The target is a CarD family transcriptional regulator from Myxococcota.

Target sequence: MLRVLGKDMTLMVPMSNADSVGLRNLITNEQVEEVYEVLRKRGEKISTATWNRRHREYMDKIRTGSLAKIATVLRDLYLLRGDKDLSYGERNMLETARALLIQELALVKEKTEDEVEKEIEAMFT

Starting binder sequence: SSVIEEFVRRLRSKSASEELRRFIRRLLERLERGEISPEEARRAYREYVRRNNLSPRDVRVLVVEFGGSVVFKLVIDGRAEVAVIRRRRRSQ

Here is the predicted structure of the unmutated complex.
């Protein structure tokens, strides 16, 4: 039973739960720059996998709550938008990833969500 | 569901009162059952925040619907967590 093992792990619960369960701290200003570096990165190939496979991979990244991983999703979809019209599913995913990033970035940067959105969109003109 | 139970369990911040945790649980359950829309959930949350004199800067919620799922993000006490919940259709 995990709880039998977990009695010693329960005594250390704050750290192990932080690894598998629990709230994380908001990103730091240094991490904001890392997120922006991910958004600016070019030269990576956009996956040619089916939408069903890409959707699963993107949702896995969103589930992590990691802004850096969510930024890769947003970058992929913004770059794809430059090559073709996005499907409804792709556009909805883009909007979701963007909203998740903007909410936290705006809070950490002490800017409005509109200001942060414009900063990000300018990277993909 | 187990996603909602896990999310609520993670709300162990001193700023996340038992009352807030119960409210979030009910909100997520209603979203999952298709009883409220994301817009209705956002409105209910804003009213909760106002009635309880919480600062929007201290507690933030993002609710976004994507396909058959809802992405729910909570920022509280300088911390964040995300849940992805599959919604049931009302007209099944």
């Amino acid at each position: 039973m995990l709880r039998v093992l977990g009695k010693d792990m329960t005594l250390m619960v704050p750290m192990s739960n932080a690894d598998s369960v629990g709230l994380r701290n908001l990103i730091t200003n240094e991490q904001v720059e890392e997120v922006y570096e991910v958004l600016r990165k070019r030269g990576e190939k956009i996956s040619t996998a089916t939408w069903n496979r890409r959707h699963r991979e993107y949702m896995d990244k969103i589930r992590t709550g990691s802004l850096a991983k969510i930024a890769t999703v947003l970058r992929d979809l913004y770059l794809l938008r430059g090559d073709k019209d996005l499907s409804y599913g792709e556009r909805n995913m883009l909007e979701t990833a963007r909203a998740l990033l903007i909410q936290e970035l705006a809070l950490v940067k002490e800017k409005t969500e509109d200001e942060v959105e414009k900063e990000i969109e300018a990277m993909f003109t | 569901s187990s996603v909602i139970e896990e999310f609520v369990r993670r709300l162990r911040s001193k700023s996340a009162s038992e009352e807030l945790r119960r409210f979030i649980r009910r909100l997520l359950e209603r979203l999952e059952r298709g009883e409220i829309s994301p817009e209705e959930a956002r409105r209910a949350y804003r009213e909760y925040v106002r009635r309880n004199n919480l600062s929007p800067r201290d507690v933030r919620v993002l609710v976004v619907e994507f396909g058959g799922s809802v992405v729910f993000k909570l920022v509280i006490d300088g911390r964040a967590e995300v849940a992805v919940i599959r919604r049931r259709r009302r007209s099944q």

All structures here are predicted, and every binding outcome is computed from their interfaces rather than measured.

## Variant 1

Binder arginine 79 is mutated to lysine and alanine 80 to valine. Arg79 lies against target Leu23 and Arg24, and Ala80 forms a backbone hydrogen bond with Arg24. Predicted affinity shows little departure from the starting design, which remains the reference. Lys79 touches target Leu23 and hydrogen bonds to Asn25, while Val80 keeps the backbone bond and contacts Arg24 and Leu26. Preserving the charge and backbone pairing may explain the tolerance.

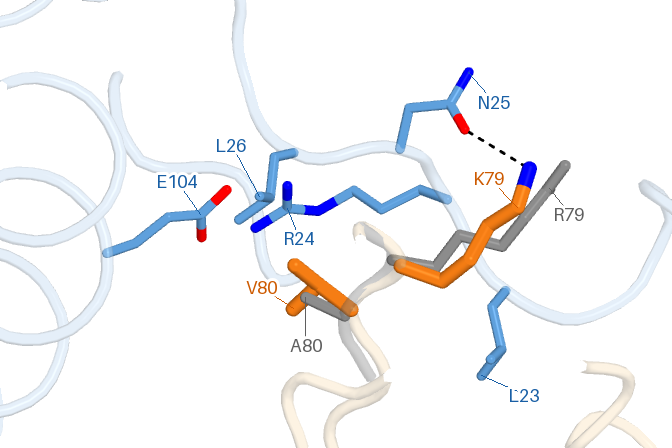
Arginine 79 to lysine and alanine 80 to valine near target Leu23 to Leu26, with old side chains gray, new ones orange and target residues blue. Only one of the repeated predictions is pictured each time, with dashes for its possible hydrogen bonds; some don't hold up in repeat predictions, and the text doesn't count them.

## Variant 2

Serine 69, on the binder's second strand, has no steady target contact and is mutated to tyrosine. The modelled hold on the target is tighter, and this variant becomes the reference. The ring rests against target His55 and Met59, probably covering helix surface that serine cannot reach.

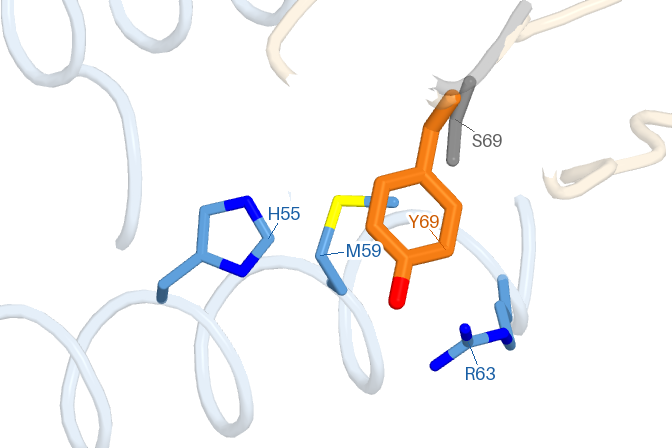
Serine 69 to tyrosine, with target His55, Met59 and Arg63.

## Variant 3

Binder arginine 79 is mutated to glutamate. In the reference, this third-strand residue contacts target Leu23 and Arg24 and hydrogen bonds to Asn25. The variant is expected to fall far short of the reference in binding, and no reliable complex emerges. Since lysine is tolerated, the position may need a long, positively charged side chain.

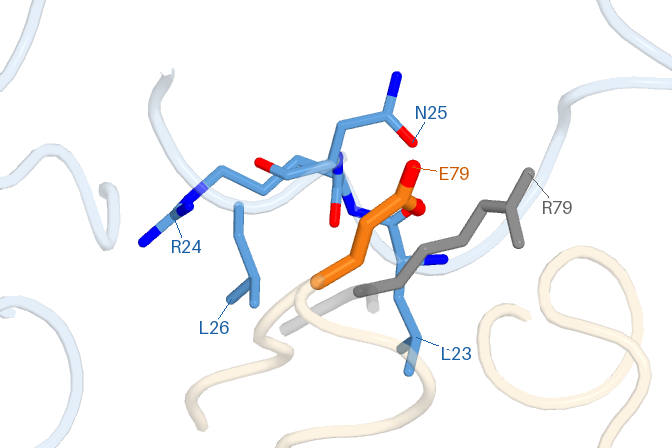
Arginine 79 to glutamate, overlaid on the reference pose near target Leu23 to Leu26.

## Variant 4

Arginine 10, in the binder's first helix, is mutated to tyrosine. It lies against target Gly22 and forms a backbone hydrogen bond with Leu23. Predicted binding is much lower, and the binder's placement becomes uncertain. A rigid ring may fit this target loop less well than a flexible, charged chain.

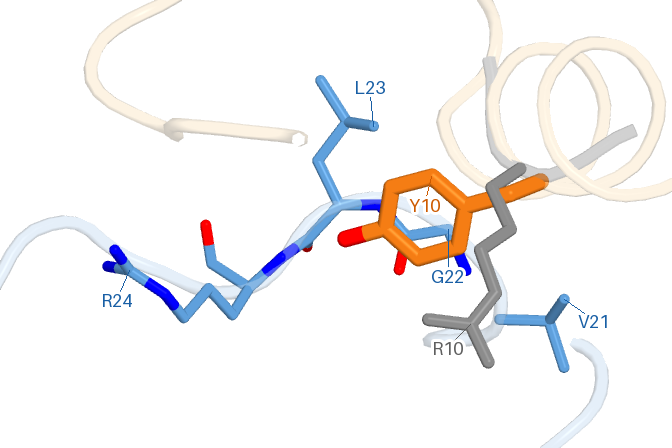
Arginine 10 to tyrosine, overlaid on the reference pose near target Val21 to Arg24.

## Variant 5

Binder arginine 10 is mutated to asparagine and alanine 80 to leucine, at positions whose backbones bond to target Leu23 and Arg24, respectively. Predicted affinity declines sharply, with no dependable binding geometry. Both mutations adjoin the same target loop, and this variant alone cannot separate their effects.

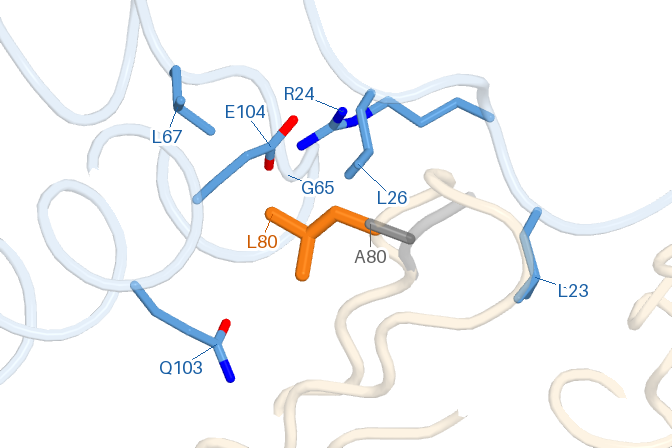
Alanine 80 to leucine, overlaid on the reference pose with target Leu23, Arg24, Leu26 and Leu67.

## Variant 6

Lysine 73, on the binder's second strand, is mutated to methionine. Although close to the like-charged target Arg24, the lysine forms a salt bridge with Glu104, contacts Leu100 and hydrogen bonds to its backbone. The computed hold is far looser, and the complex is poorly defined. Methionine has similar length but no amine, suggesting that the polar bonds outweigh any repulsion.

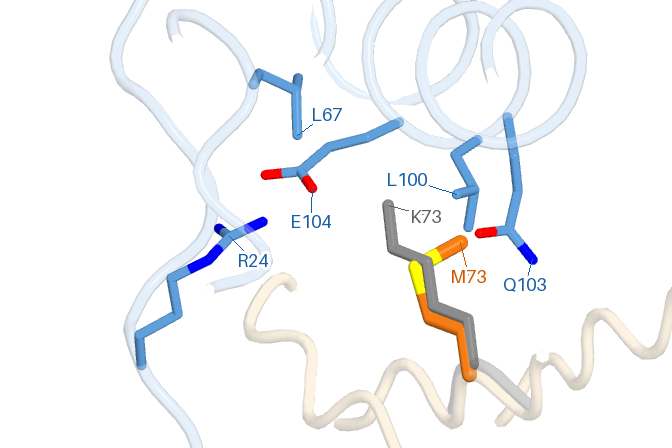
Lysine 73 to methionine, overlaid on the reference pose with target Arg24, Leu100 and Glu104.

## Variant 7

Binder phenylalanine 66 is mutated to proline and alanine 80 to tyrosine. Phe66, on the first strand, contacts target His55, Met59, Asn92, Met93 and Thr96, while Ala80 pairs with the Arg24 backbone. The variant is expected to bind far less well than the reference and has no trustworthy pose. Proline could distort the strand, or tyrosine could crowd the target loop.

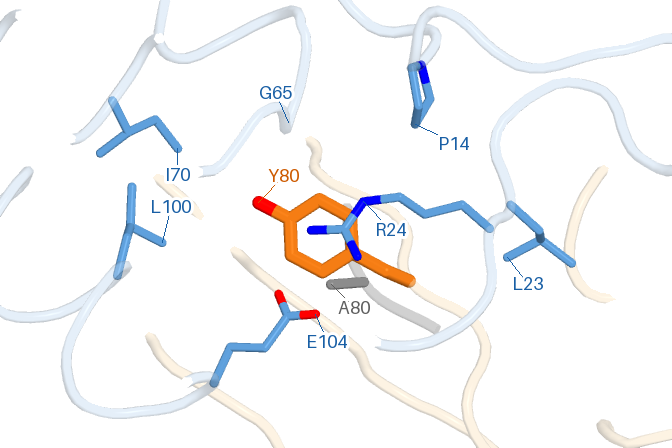
Alanine 80 to tyrosine, with target Leu23, Arg24 and Leu100.

## Variant 8

Arginine 57, in a binder loop that only grazes target Leu107 and Glu110, is mutated to glutamate. Predicted binding is much lower, and the docking is unresolved. Such light contacts hardly explain the loss, although a negative charge near target Glu110 may be repelled.

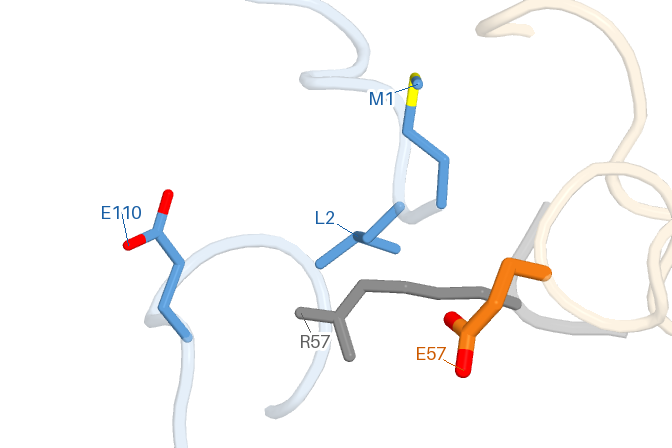
Arginine 57 to glutamate, with target Met1, Leu2 and Glu110.

## Variant 9

Binder alanine 80, hydrogen bonded to the target Arg24 backbone, is mutated to leucine alone. Predicted affinity drops steeply, and the binder has no reliable placement. Valine is tolerated in variant 1, so leucine's extra reach may obstruct the backbone pairing. This mutation could by itself account for variant 5.

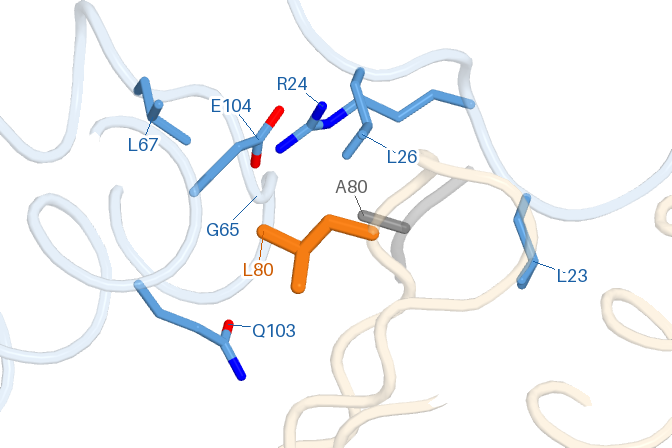
Alanine 80 to leucine, overlaid on the reference pose with target Arg24, Leu26, Gly65 and Leu67.

## Variant 10

Binder arginine 57 is mutated to tyrosine and arginine 79 to histidine. The former skims target Leu107 and Glu110, and the latter engages Leu23, Arg24 and Asn25. The modelled hold is much looser, with no convincing complex. Losing either positive charge may be responsible, consistent with the glutamate variants at both positions.

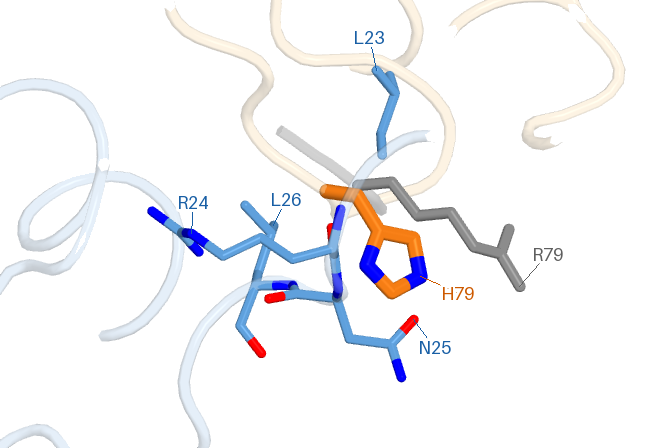
Arginine 79 to histidine, overlaid on the reference pose near target Leu23 to Leu26.

## Variant 11

Leucine 11, in the binder's first helix, rests against target Leu23 and is mutated to tyrosine. The variant is expected to fall well short of the reference in binding, and its pose is uncertain. The larger, more polar side chain probably disrupts a close fit between the two leucines.

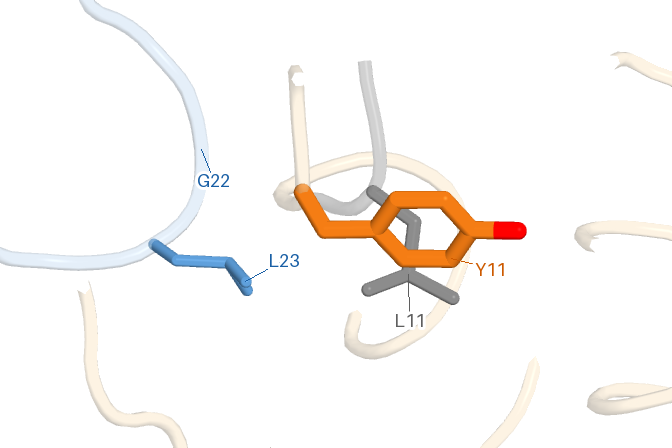
Leucine 11 to tyrosine, overlaid on the reference pose with target Gly22 and Leu23.

## Variant 12

Leucine 62, on the binder's first strand, contacts target Ala99 and Leu100 and is mutated to glutamine. Predicted binding is far lower, without a credible docked arrangement. A polar amide is probably a poor partner for this nonpolar stretch of helix.

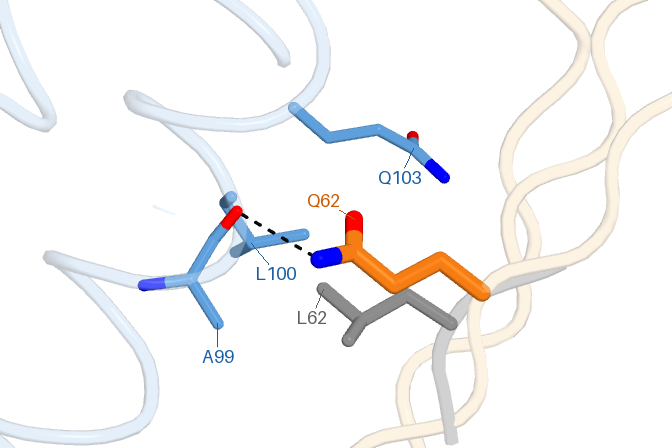
Leucine 62 to glutamine, with target Ala99, Leu100 and Gln103.

## Variant 13

Binder arginine 10, which touches target Gly22 and bonds to the Leu23 backbone, is mutated to lysine. Predicted affinity improves, and the variant becomes the reference, retaining Tyr69. Lys10 keeps the Gly22 contact, but the backbone bond disappears, as does the bond from binder Arg79 to target Asn25. The contacts do not explain the gain, though a slimmer, still positive side chain may suit the loop.

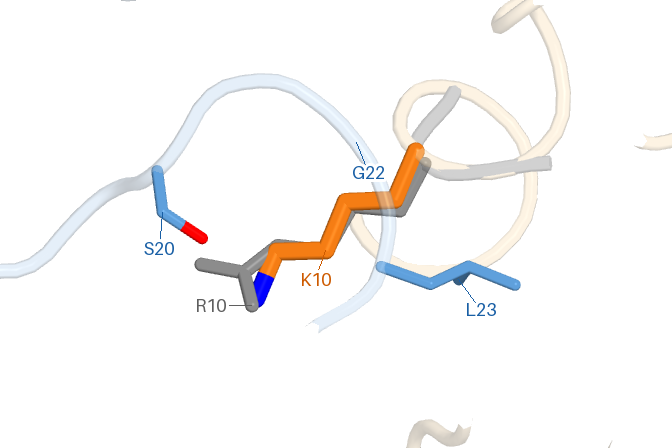
Arginine 10 to lysine, with the earlier binder overlaid on the new pose near target Ser20, Gly22 and Leu23.

## Variant 14

Binder valine 61 is mutated to glutamate and lysine 73 to alanine. Val61 brushes target Gln103, while Lys73 engages Leu100, Gln103 and Glu104. The computed hold is far looser, and no dependable pose results. Loss of the lysine's polar bonds is a plausible cause, as in variant 6, but Glu61 may also contribute.

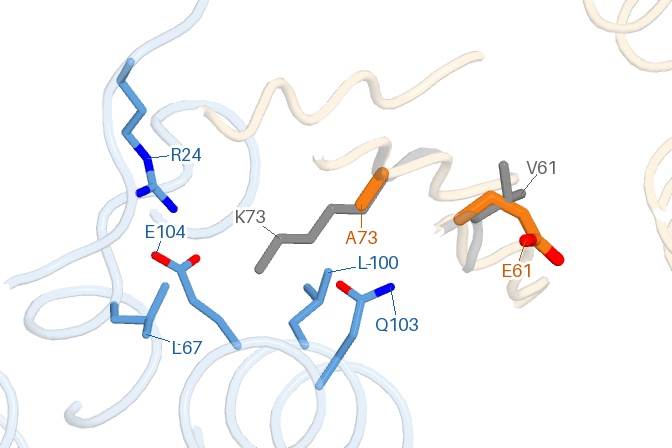
Lysine 73 to alanine and valine 61 to glutamate, overlaid on the reference pose with target Leu100, Gln103 and Glu104.

## Variant 15

Binder leucine 11, the partner of target Leu23, is mutated to arginine, and arginine 21, a second-helix residue with no steady target contact, to isoleucine. The variant is expected to bind much more weakly than the reference. The binder shifts, neither new residue makes a lasting contact, and Lys10 leaves target Gly22. Placing a charge at a nonpolar contact may be the cause, although the mutations are not separated.

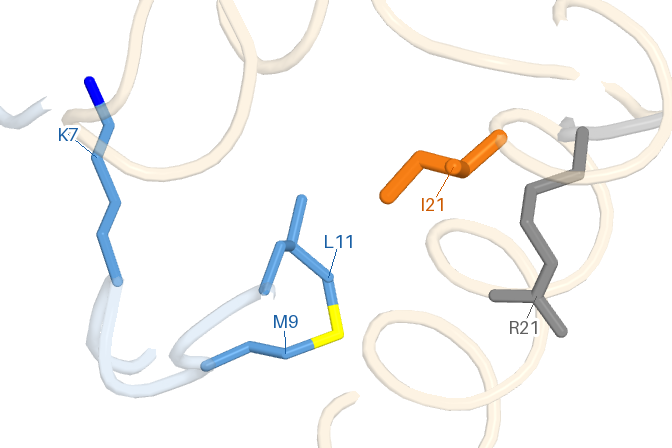
Arginine 21 to isoleucine, with target Lys7, Met9 and Leu11.

## Variant 16

Binder leucine 11 is mutated to valine and alanine 16 to leucine. Leu11 contacts target Leu23, whereas Ala16 sits in a loop without a steady partner. Predicted binding is lower. The pose moves, and both new residues only graze target Leu23. Valine may be too short to preserve the contact, though Leu16 could also drive the shift.

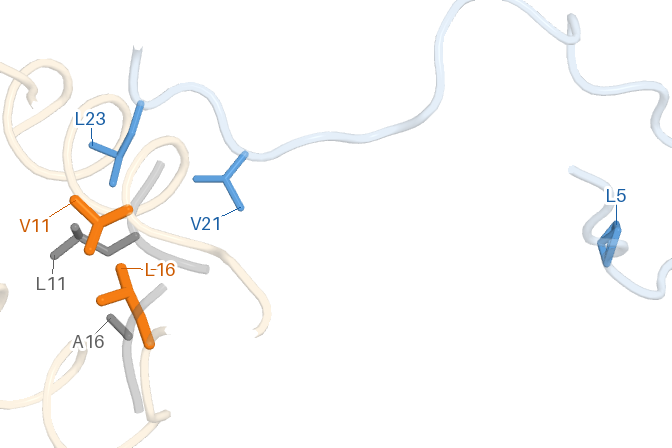
Leucine 11 to valine and alanine 16 to leucine, with target Leu5, Val21 and Leu23.

## Variant 17

Leucine 20, in the binder's second helix, is mutated to isoleucine, and leucine 54, in a loop, to proline. Neither consistently touches the target. Predicted affinity declines greatly. The binder moves, and both positions still lack steady contacts. Direct interactions offer no explanation, but the binder's own fold may be disturbed.

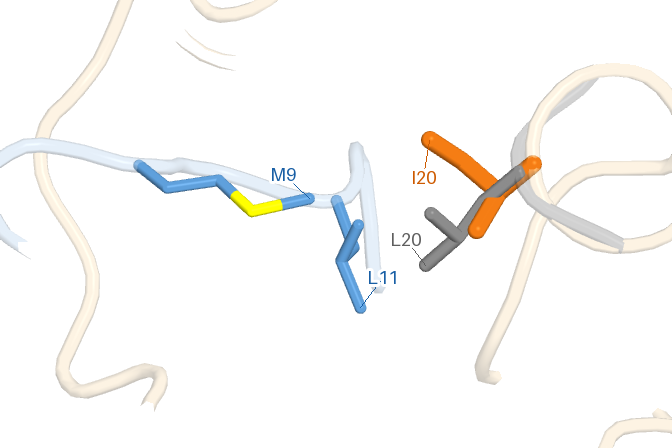
Leucine 20 to isoleucine, with the earlier binder overlaid on the new pose near target Met9 and Leu11.

## Variant 18

Binder valine 3 is mutated to glutamate and phenylalanine 66 to leucine. Val3, in the first helix, has no steady target contact, while Phe66 lies against target Met59, Asn92, Met93 and Thr96. The modelled hold is tighter, and the variant becomes the reference with both mutations. Leu66 keeps the same partners, and Glu3 gains none. Leucine may fit more easily, or glutamate may favor the start of the helix, but neither can be credited alone.

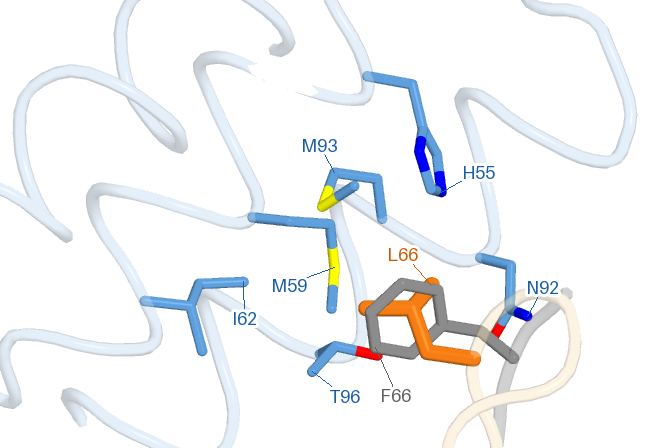
Phenylalanine 66 to leucine, with target Met59, Asn92, Met93 and Thr96.

## Variant 19

Binder leucine 66, in contact with target Met59, Asn92, Met93 and Thr96, is mutated to serine. The variant is expected to roughly equal the reference in binding, and Leu66 is retained. Serine gives up those contacts and hydrogen bonds to target His55, which may offset the lost packing.

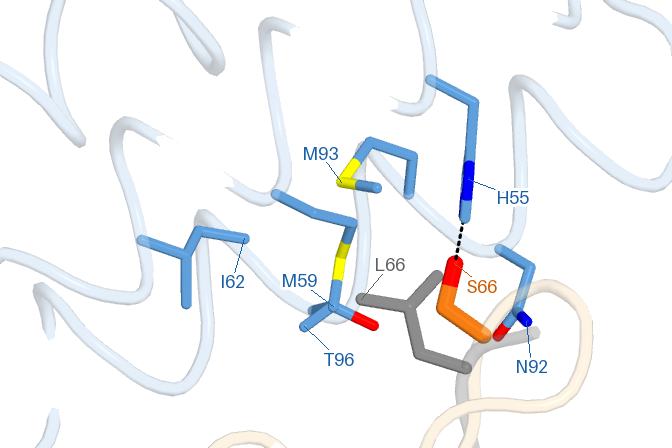
Leucine 66 to serine, with target His55, Met59, Asn92, Met93 and Thr96.

## Final design

Variant 18 is the best design overall, with a confidently modelled interface and far stronger predicted binding than the starting design. It combines valine 3 to glutamate, arginine 10 to lysine, phenylalanine 66 to leucine and serine 69 to tyrosine.

Final binder sequence: SSEIEEFVRKLRSKSASEELRRFIRRLLERLERGEISPEEARRAYREYVRRNNLSPRDVRVLVVELGGYVVFKLVIDGRAEVAVIRRRRRSQ

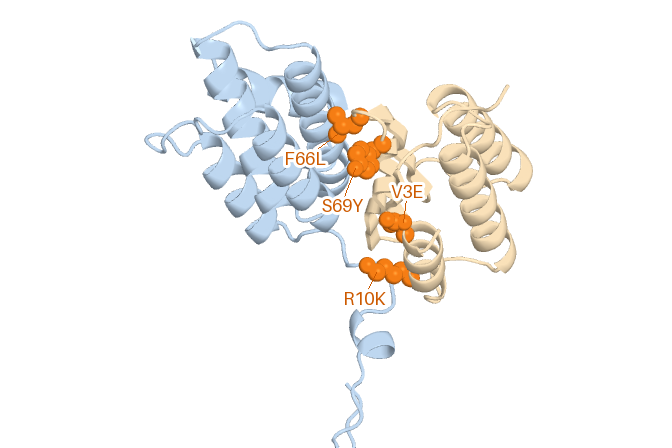
The final complex, with the target pale blue, the binder pale orange and side chains that differ from the start as orange spheres.

## What the predictions favor

Along the target loop from Gly22 to Leu26, the predictions favor backbone pairing through binder Gly78 and Ala80, with a side chain no larger than valine at position 80. They also favor arginine or lysine at 79, lysine at 10, and leucine at 11 against target Leu23.

On the target helices, the favored binder residues are nonpolar Leu62 against Ala99 and Leu100, Tyr69 against Met59, and Lys73 bonding to Glu104 and the Leu100 backbone. Binder valines 64, 71, 75, 82 and 84 add further interface contacts but are untested. Position 66 is more permissive, accepting either leucine packing or a serine hydrogen bond.

The predictions argue against tyrosine at binder positions 10 and 11, glutamine at 62, glutamate at 57 or 79, leucine at 80, and removal of the charge at 73. Proline at 54 or 66 also warrants caution, although each appears only alongside another mutation.